Edits to a minibinder against Porphyromonas ferritin

The target was ferritin from Porphyromonas, with the sequence: MKMTERLIAAINEQINKELYSAYLYRSMAMDTAERALDGVTNWLNLQSREEMGHAETMISYLEGRGVRPELKPIAGVPNSFGTLREILTQSLHHEQSITKSIEEIVKMATEDHDYGVRIFFEKFVVEQEEEEENAQHNLDRLDLIGEGAIAIFDKEMGMRE

The starting minibinder, which served as the first template, was: RRTERELAMSIARYLAAAYAESGDPDDEANLNQVLFFLQWLAEDFTDDDADEVEAEFRRRRAS

Co-folded model of the target and the binder:
Amino acid sequence: MKMTERLIAAINEQINKELYSAYLYRSMAMDTAERALDGVTNWLNLQSREEMGHAETMISYLEGRGVRPELKPIAGVPNSFGTLREILTQSLHHEQSITKSIEEIVKMATEDHDYGVRIFFEKFVVEQEEEEENAQHNLDRLDLIGEGAIAIFDKEMGMRE
Amino acid sequence: RRTERELAMSIARYLAAAYAESGDPDDEANLNQVLFFLQWLAEDFTDDDADEVEAEFRRRRAS
């Protein structure tokens, strides 16, 4: 079955969003490193690598379907972010926007009867449930521990492998 | 499975072409920043690799 041009375009846009995510988390990590938040920095760097992995997987999927990916310029990211809570909130909202775009691809694939794309991207829908849960959990932990004990929160974030 | 360098180089070449077609005066600076990100990501993606990609960008922009 040949993939429709609109679905190819949507997947290329998703690849660009995953590359942007990797770039964004890396920029956040450089900011937190300057603040001596080594644990948060570790968490964000690992998240950056995971987003790159998502982009790689989607690129490989297109290639396996006989489609040459078309990568677009990655938008600039901020060099400076707000408070730690604002960084975690931005991360949650970012993951929520990624979930919406992945769900639109699943909807489009269903309408096109492209069940290969549908099944492939449904795996990312499940992955996004975990990403949003993790992002929300980080906020909940910061609120519970309190910003007055930020070193404790930071140590906890540094336990990610 | 591609090595980290092979992935970084593939992505970098795609992006160089995309930035060259964009026509934005900031494209080279933006590409450079992404190349620094890719060097962090892939230890085997060297300064020489990044220079090659940037030279390719310049050749495409000049065409």

All structures and binding effects described here were computed, and none were measured.

The first round tested L7R+I11W in helix 1 of the binder, where L7 lay against target E56 and I11 against target I59 and L71. The main finding was a weaker predicted interaction, and the template was kept. W11 additionally reached target L19 and M52, and binder Q33 met target Y23, but R7 only grazed E56. Binder R2 lost its salt bridge to target E63, and binder W40 its backbone hydrogen bond to target R49, suggesting a shifted fit.

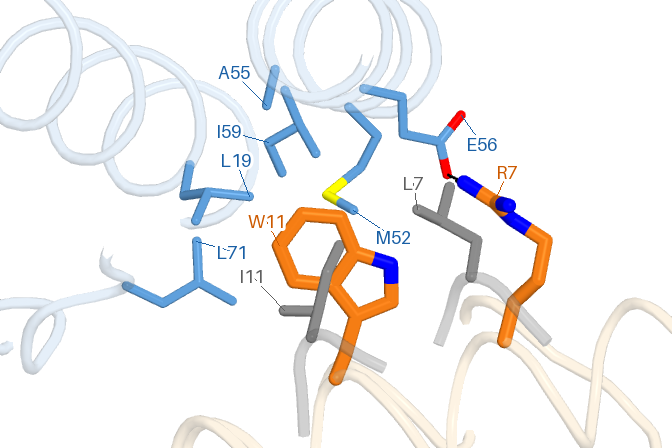
L7R+I11W near target M52, E56, I59 and L71, with old side chains gray, new ones orange and target residues blue. The close-ups each come from a single predicted structure, whose polar contacts are dashed; a bond that most other predictions lack is treated as absent in the text.

The second round combined I11Y+W40A+L41Q. Besides replacing I11, it altered helix 2, where W40 rested on target R26, N45, S48 and R49, and L41 on target R49 and M52, each with a backbone hydrogen bond to R49. This binder was predicted to be far looser than the template. It could not be placed reliably, perhaps because two large nonpolar side chains had gone from helix 2.

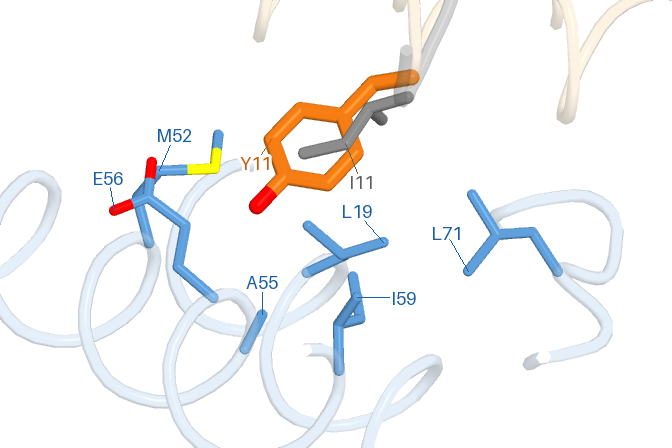
I11Y near target L19, M52, I59 and L71.

Next came Y14R, at a helix 1 tyrosine that touched target L71. The edit was predicted to favor complex formation, and the variant became the template. R14 kept that contact while adding a salt bridge to target E63 and a hydrogen bond to the backbone of target P69. Arginine probably suited the site because its aliphatic stem could cover the leucine while its charged tip reached polar partners.

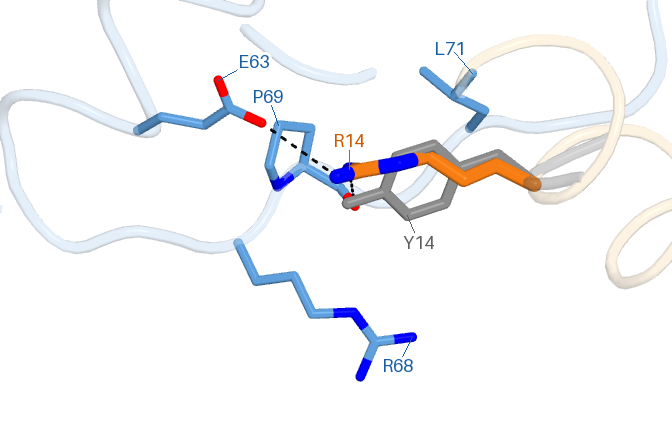
Y14R near target E63, R68, P69 and L71.

R1G changed the binder's first residue, in a loop and without a stable target contact. Predicted binding was essentially unaffected, and the edit was not retained. Glycine found no partner either, consistent with a position outside the interface.

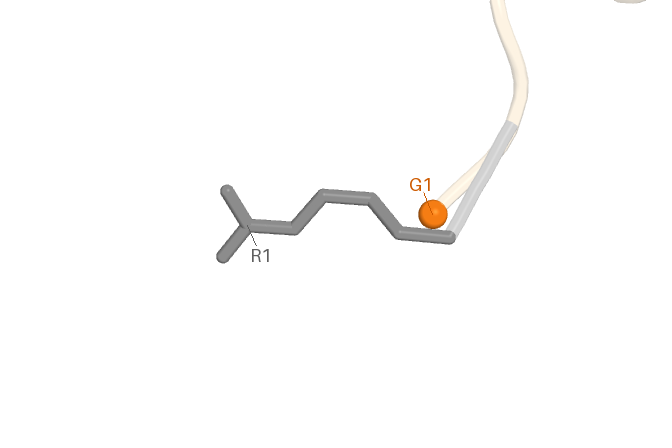
R1G, with no target residue close enough to be drawn.

The fifth round introduced I11V+A18K+L41V. A18, in helix 1, sat against target loop residues K72 and P73, while I11 covered target I59 and L71, and L41 target R49 and M52. With these edits, the binder was predicted to grip far worse. No dependable arrangement emerged. The valines may have been too short, or lysine unwelcome beside the positive K72.

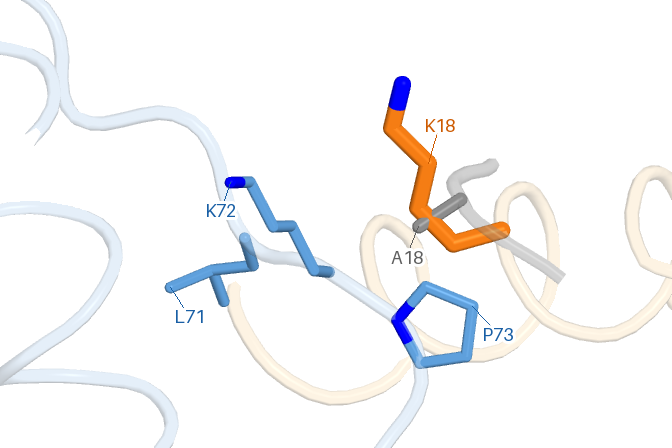
A18K near target L71, K72 and P73.

R2M replaced the loop arginine that formed a salt bridge with target E63. It left the predicted interaction about the same, and the template stood. M2 made no lasting contact, and binder R14 lost its hydrogen bond to target P69. Neither link seemed essential, possibly because water competes well for exposed polar groups.

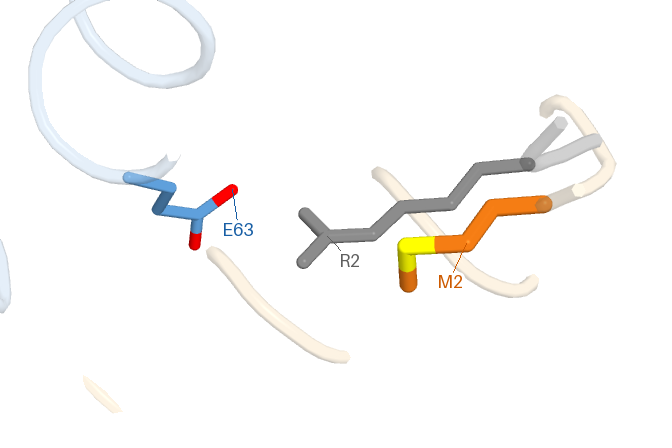
R2M near target E63.

The seventh round, R2Q+Y19F, revisited that arginine together with Y19 of helix 1, which lay on target P73 and hydrogen bonded to the backbone of target I74. The modelled complex was far looser than that of the template. Q2 had no stable partner, F19 kept only the P73 contact, and binder I11 parted from target L71. Since R2M had been tolerated, the missing tyrosine hydroxyl was the likelier cause, although it was not tested alone.

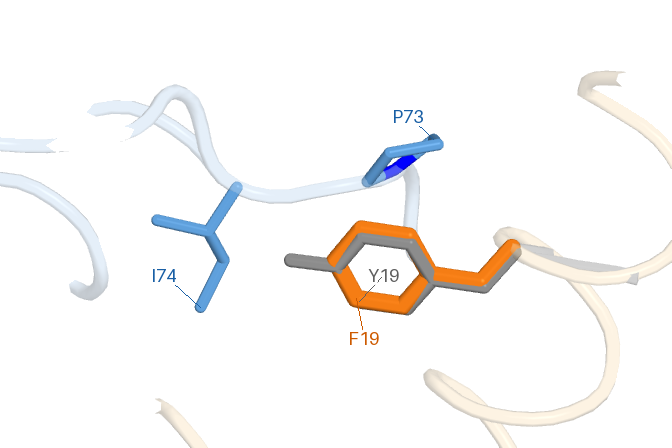
Y19F near target P73 and I74.

R14I+F37Y followed. R14 engaged target E63, P69 and L71, and F37 of helix 2 nestled against target A22, Y23 and R26. The pair was predicted to strongly disfavor complex formation. I14 retained only L71. Y37 exchanged Y23 for target M52 and hydrogen bonded to target S48, while binder L41 lost its backbone bond to target R49. The new hydrogen bond apparently could not offset the polar links given up.

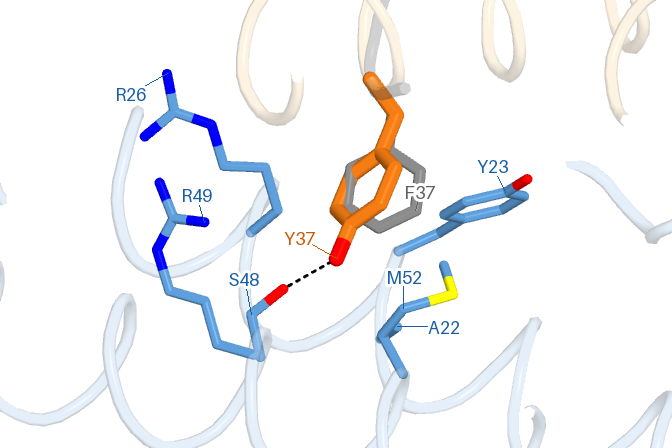
F37Y near target A22, Y23, R26, S48 and M52.

The ninth round, R14Y+V34A+L38F, changed the same arginine and two helix 2 residues: V34, which contacted target Y23 and I74, and L38, which brushed target M52. Predicted binding suffered greatly. Y14 kept target L71 but made a hydrogen bond in place of the salt bridge to target E63, A34 scarcely reached Y23, and binder A18 left target K72 and P73. These losses presumably outweighed new contacts from binder F38, E4 and Q33 to target M52, R49 and Y23, respectively.

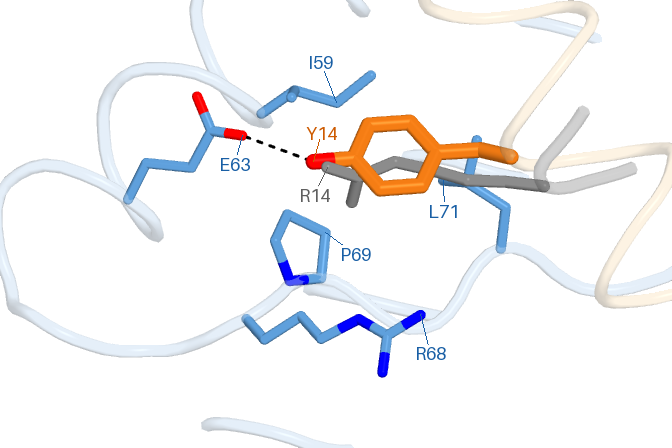
R14Y near target E63, P69 and L71.

R2H+Q33A+L41R replaced the loop partner of target E63, a helix 2 glutamine that skimmed target Y23, and the leucine on target R49 and M52. With these edits, the binder was expected to hold the target less well. H2 lost the salt bridge, and A33 still only skimmed Y23. R41 kept M52 and the backbone bond and gained a salt bridge to target E56, but its charge now lay near R49, where repulsion may have cancelled the benefit.

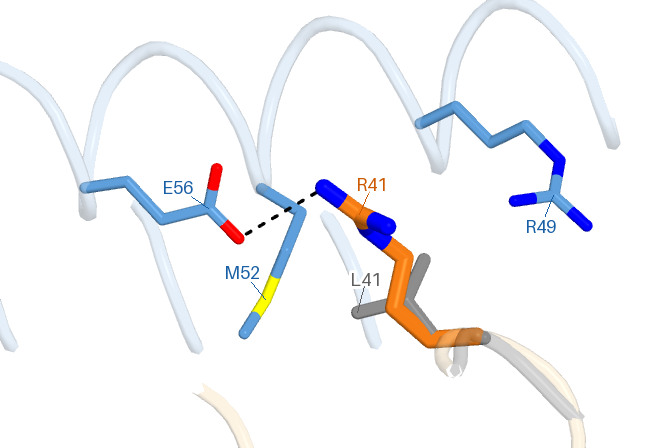
L41R near target R49, M52 and E56.

The eleventh round tested R14K+Y19S+F37Y. In the template, R14 contacted target E63, P69 and L71, Y19 target P73 and I74, and F37 target A22, Y23 and R26. The result was a much weaker predicted interaction. K14 touched only L71, so positive charge alone did not reproduce arginine's contacts. S19 hardly reached P73, and although Y37 again bonded to target S48, Y23 lost binder V34 and gained Q33. A poorer hold on the target loop was a plausible explanation.

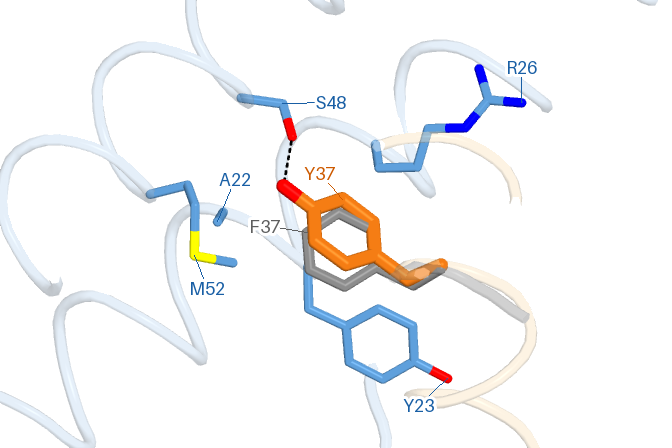
F37Y among target A22, Y23, R26, S48 and M52.

L7V+Y19F+F37S altered those two aromatic residues again, along with the leucine beside target E56. This binder was computed to be far looser than the template. Its position was uncertain, so contacts could not explain the result, though losing both the Y19 hydroxyl and the F37 ring might have undermined both helices' attachment.

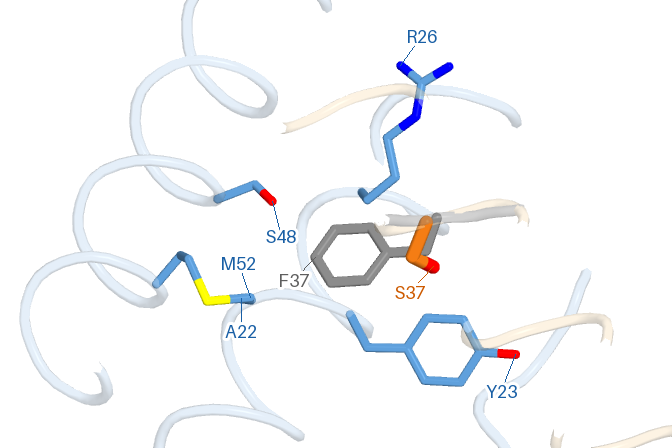
F37S, laid onto the template's pose, near target A22, Y23 and R26.

F37E then changed only the ring that lay against target A22, Y23 and R26. It was predicted to greatly disfavor complex formation. No reliable binding geometry was found, even though R26 offered an opposite charge. The site probably required a large nonpolar surface and could not readily bury a carboxylate.

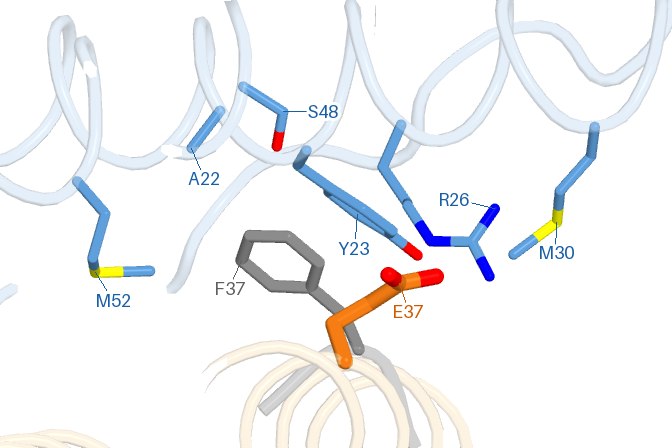
F37E near target A22, Y23, R26 and M30.

The fourteenth round introduced L7K+N30Q+D51R. L7 rested on target E56, whereas N30 in helix 2 and D51 in helix 3 had no stable target contacts. Predicted binding improved, and all three edits joined Y14R in the template. K7 only grazed E56, Q30 lightly touched target G76, R51 had no partner, and binder E4 came near the like-charged E56. These contacts did not explain the gain, although the binder's reduced negative charge may have contributed.

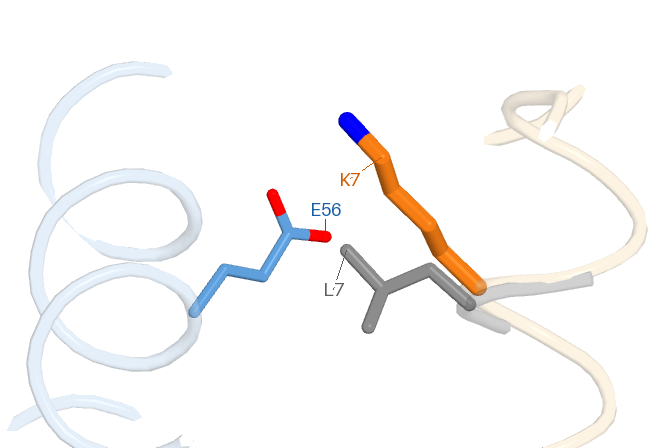
L7K near target E56.

Y19F+W40F+L41V edited the tyrosine on target P73 and I74, the tryptophan on target R26, N45, S48 and R49, and the leucine on target R49 and M52. With these edits, the modelled grip was far worse, and the template was retained. The binder had no well-defined placement. Each substitution was conservative, but each removed atoms, which suggested that hydrophobicity alone was insufficient across these sites.

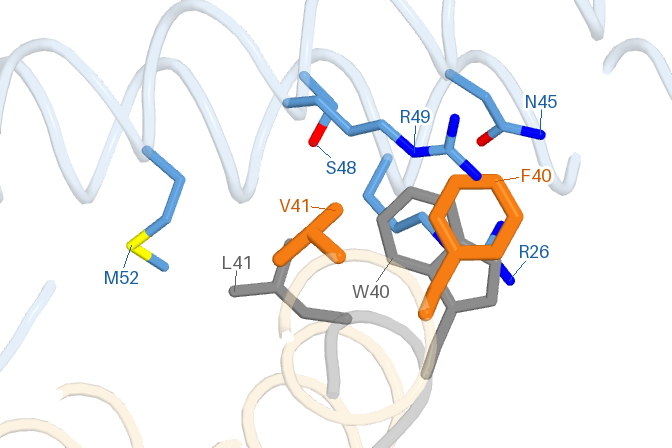
W40F+L41V near target R26, N45, S48, R49 and M52.

The sixteenth round tested A8L+L38F. A8, in helix 1, had no stable target contact, and L38 only just reached target M52. The pair strengthened the predicted interaction and was carried forward. F38 settled against M52, and L8 lightly touched target M52 and E56. Binder R2 regained its salt bridge to target E63, while binder F37 and L41 gave up packing against target M52 and R49, respectively. Better coverage of the methionine may have helped, but neither edit was isolated, and L38F had also appeared in the much poorer ninth variant.

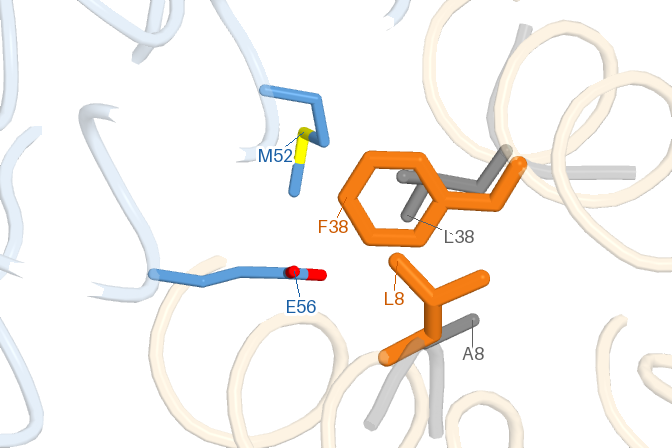
A8L+L38F near target M52 and E56.

The best design overall carried L7K+A8L+Y14R+N30Q+L38F+D51R. It was predicted to bind far better than the starting design, with a confidently modelled interface, and its sequence was: RRTEREKLMSIARRLAAAYAESGDPDDEAQLNQVLFFFQWLAEDFTDDDAREVEAEFRRRRAS

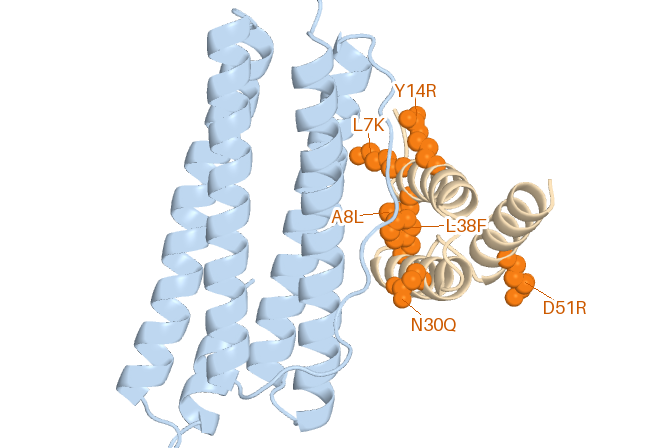
The whole final complex, with the target pale blue, the binder pale orange and side chains that differ from the start as orange spheres.

Taken together, the predictions favored a binder that covered the target's helical surface with large nonpolar side chains. Binder F37, against target A22, Y23 and R26, had the most direct support. The best design also kept W40 on target R26, N45, S48 and R49, placed F38 and L41 on target M52, and used the aliphatic I11, L15 and V34 to cover target I59, L71, I74 and Y23. Along the target loop, the predictions favored arginine at binder position 14, which linked target E63, P69 and L71 and was the only gain traced to a single edit. Combined edits further suggested keeping a small residue at position 18 and tyrosine at position 19, bonded to the backbone of target I74.

Binder positions 1 and 2 tolerated the single edits tried there. The predictions argued against a negative charge at position 37 and, less directly, against shrinking positions 34, 40 and 41, resizing position 11, removing the hydroxyl at position 19, or placing positive charge beside target R49 or K72.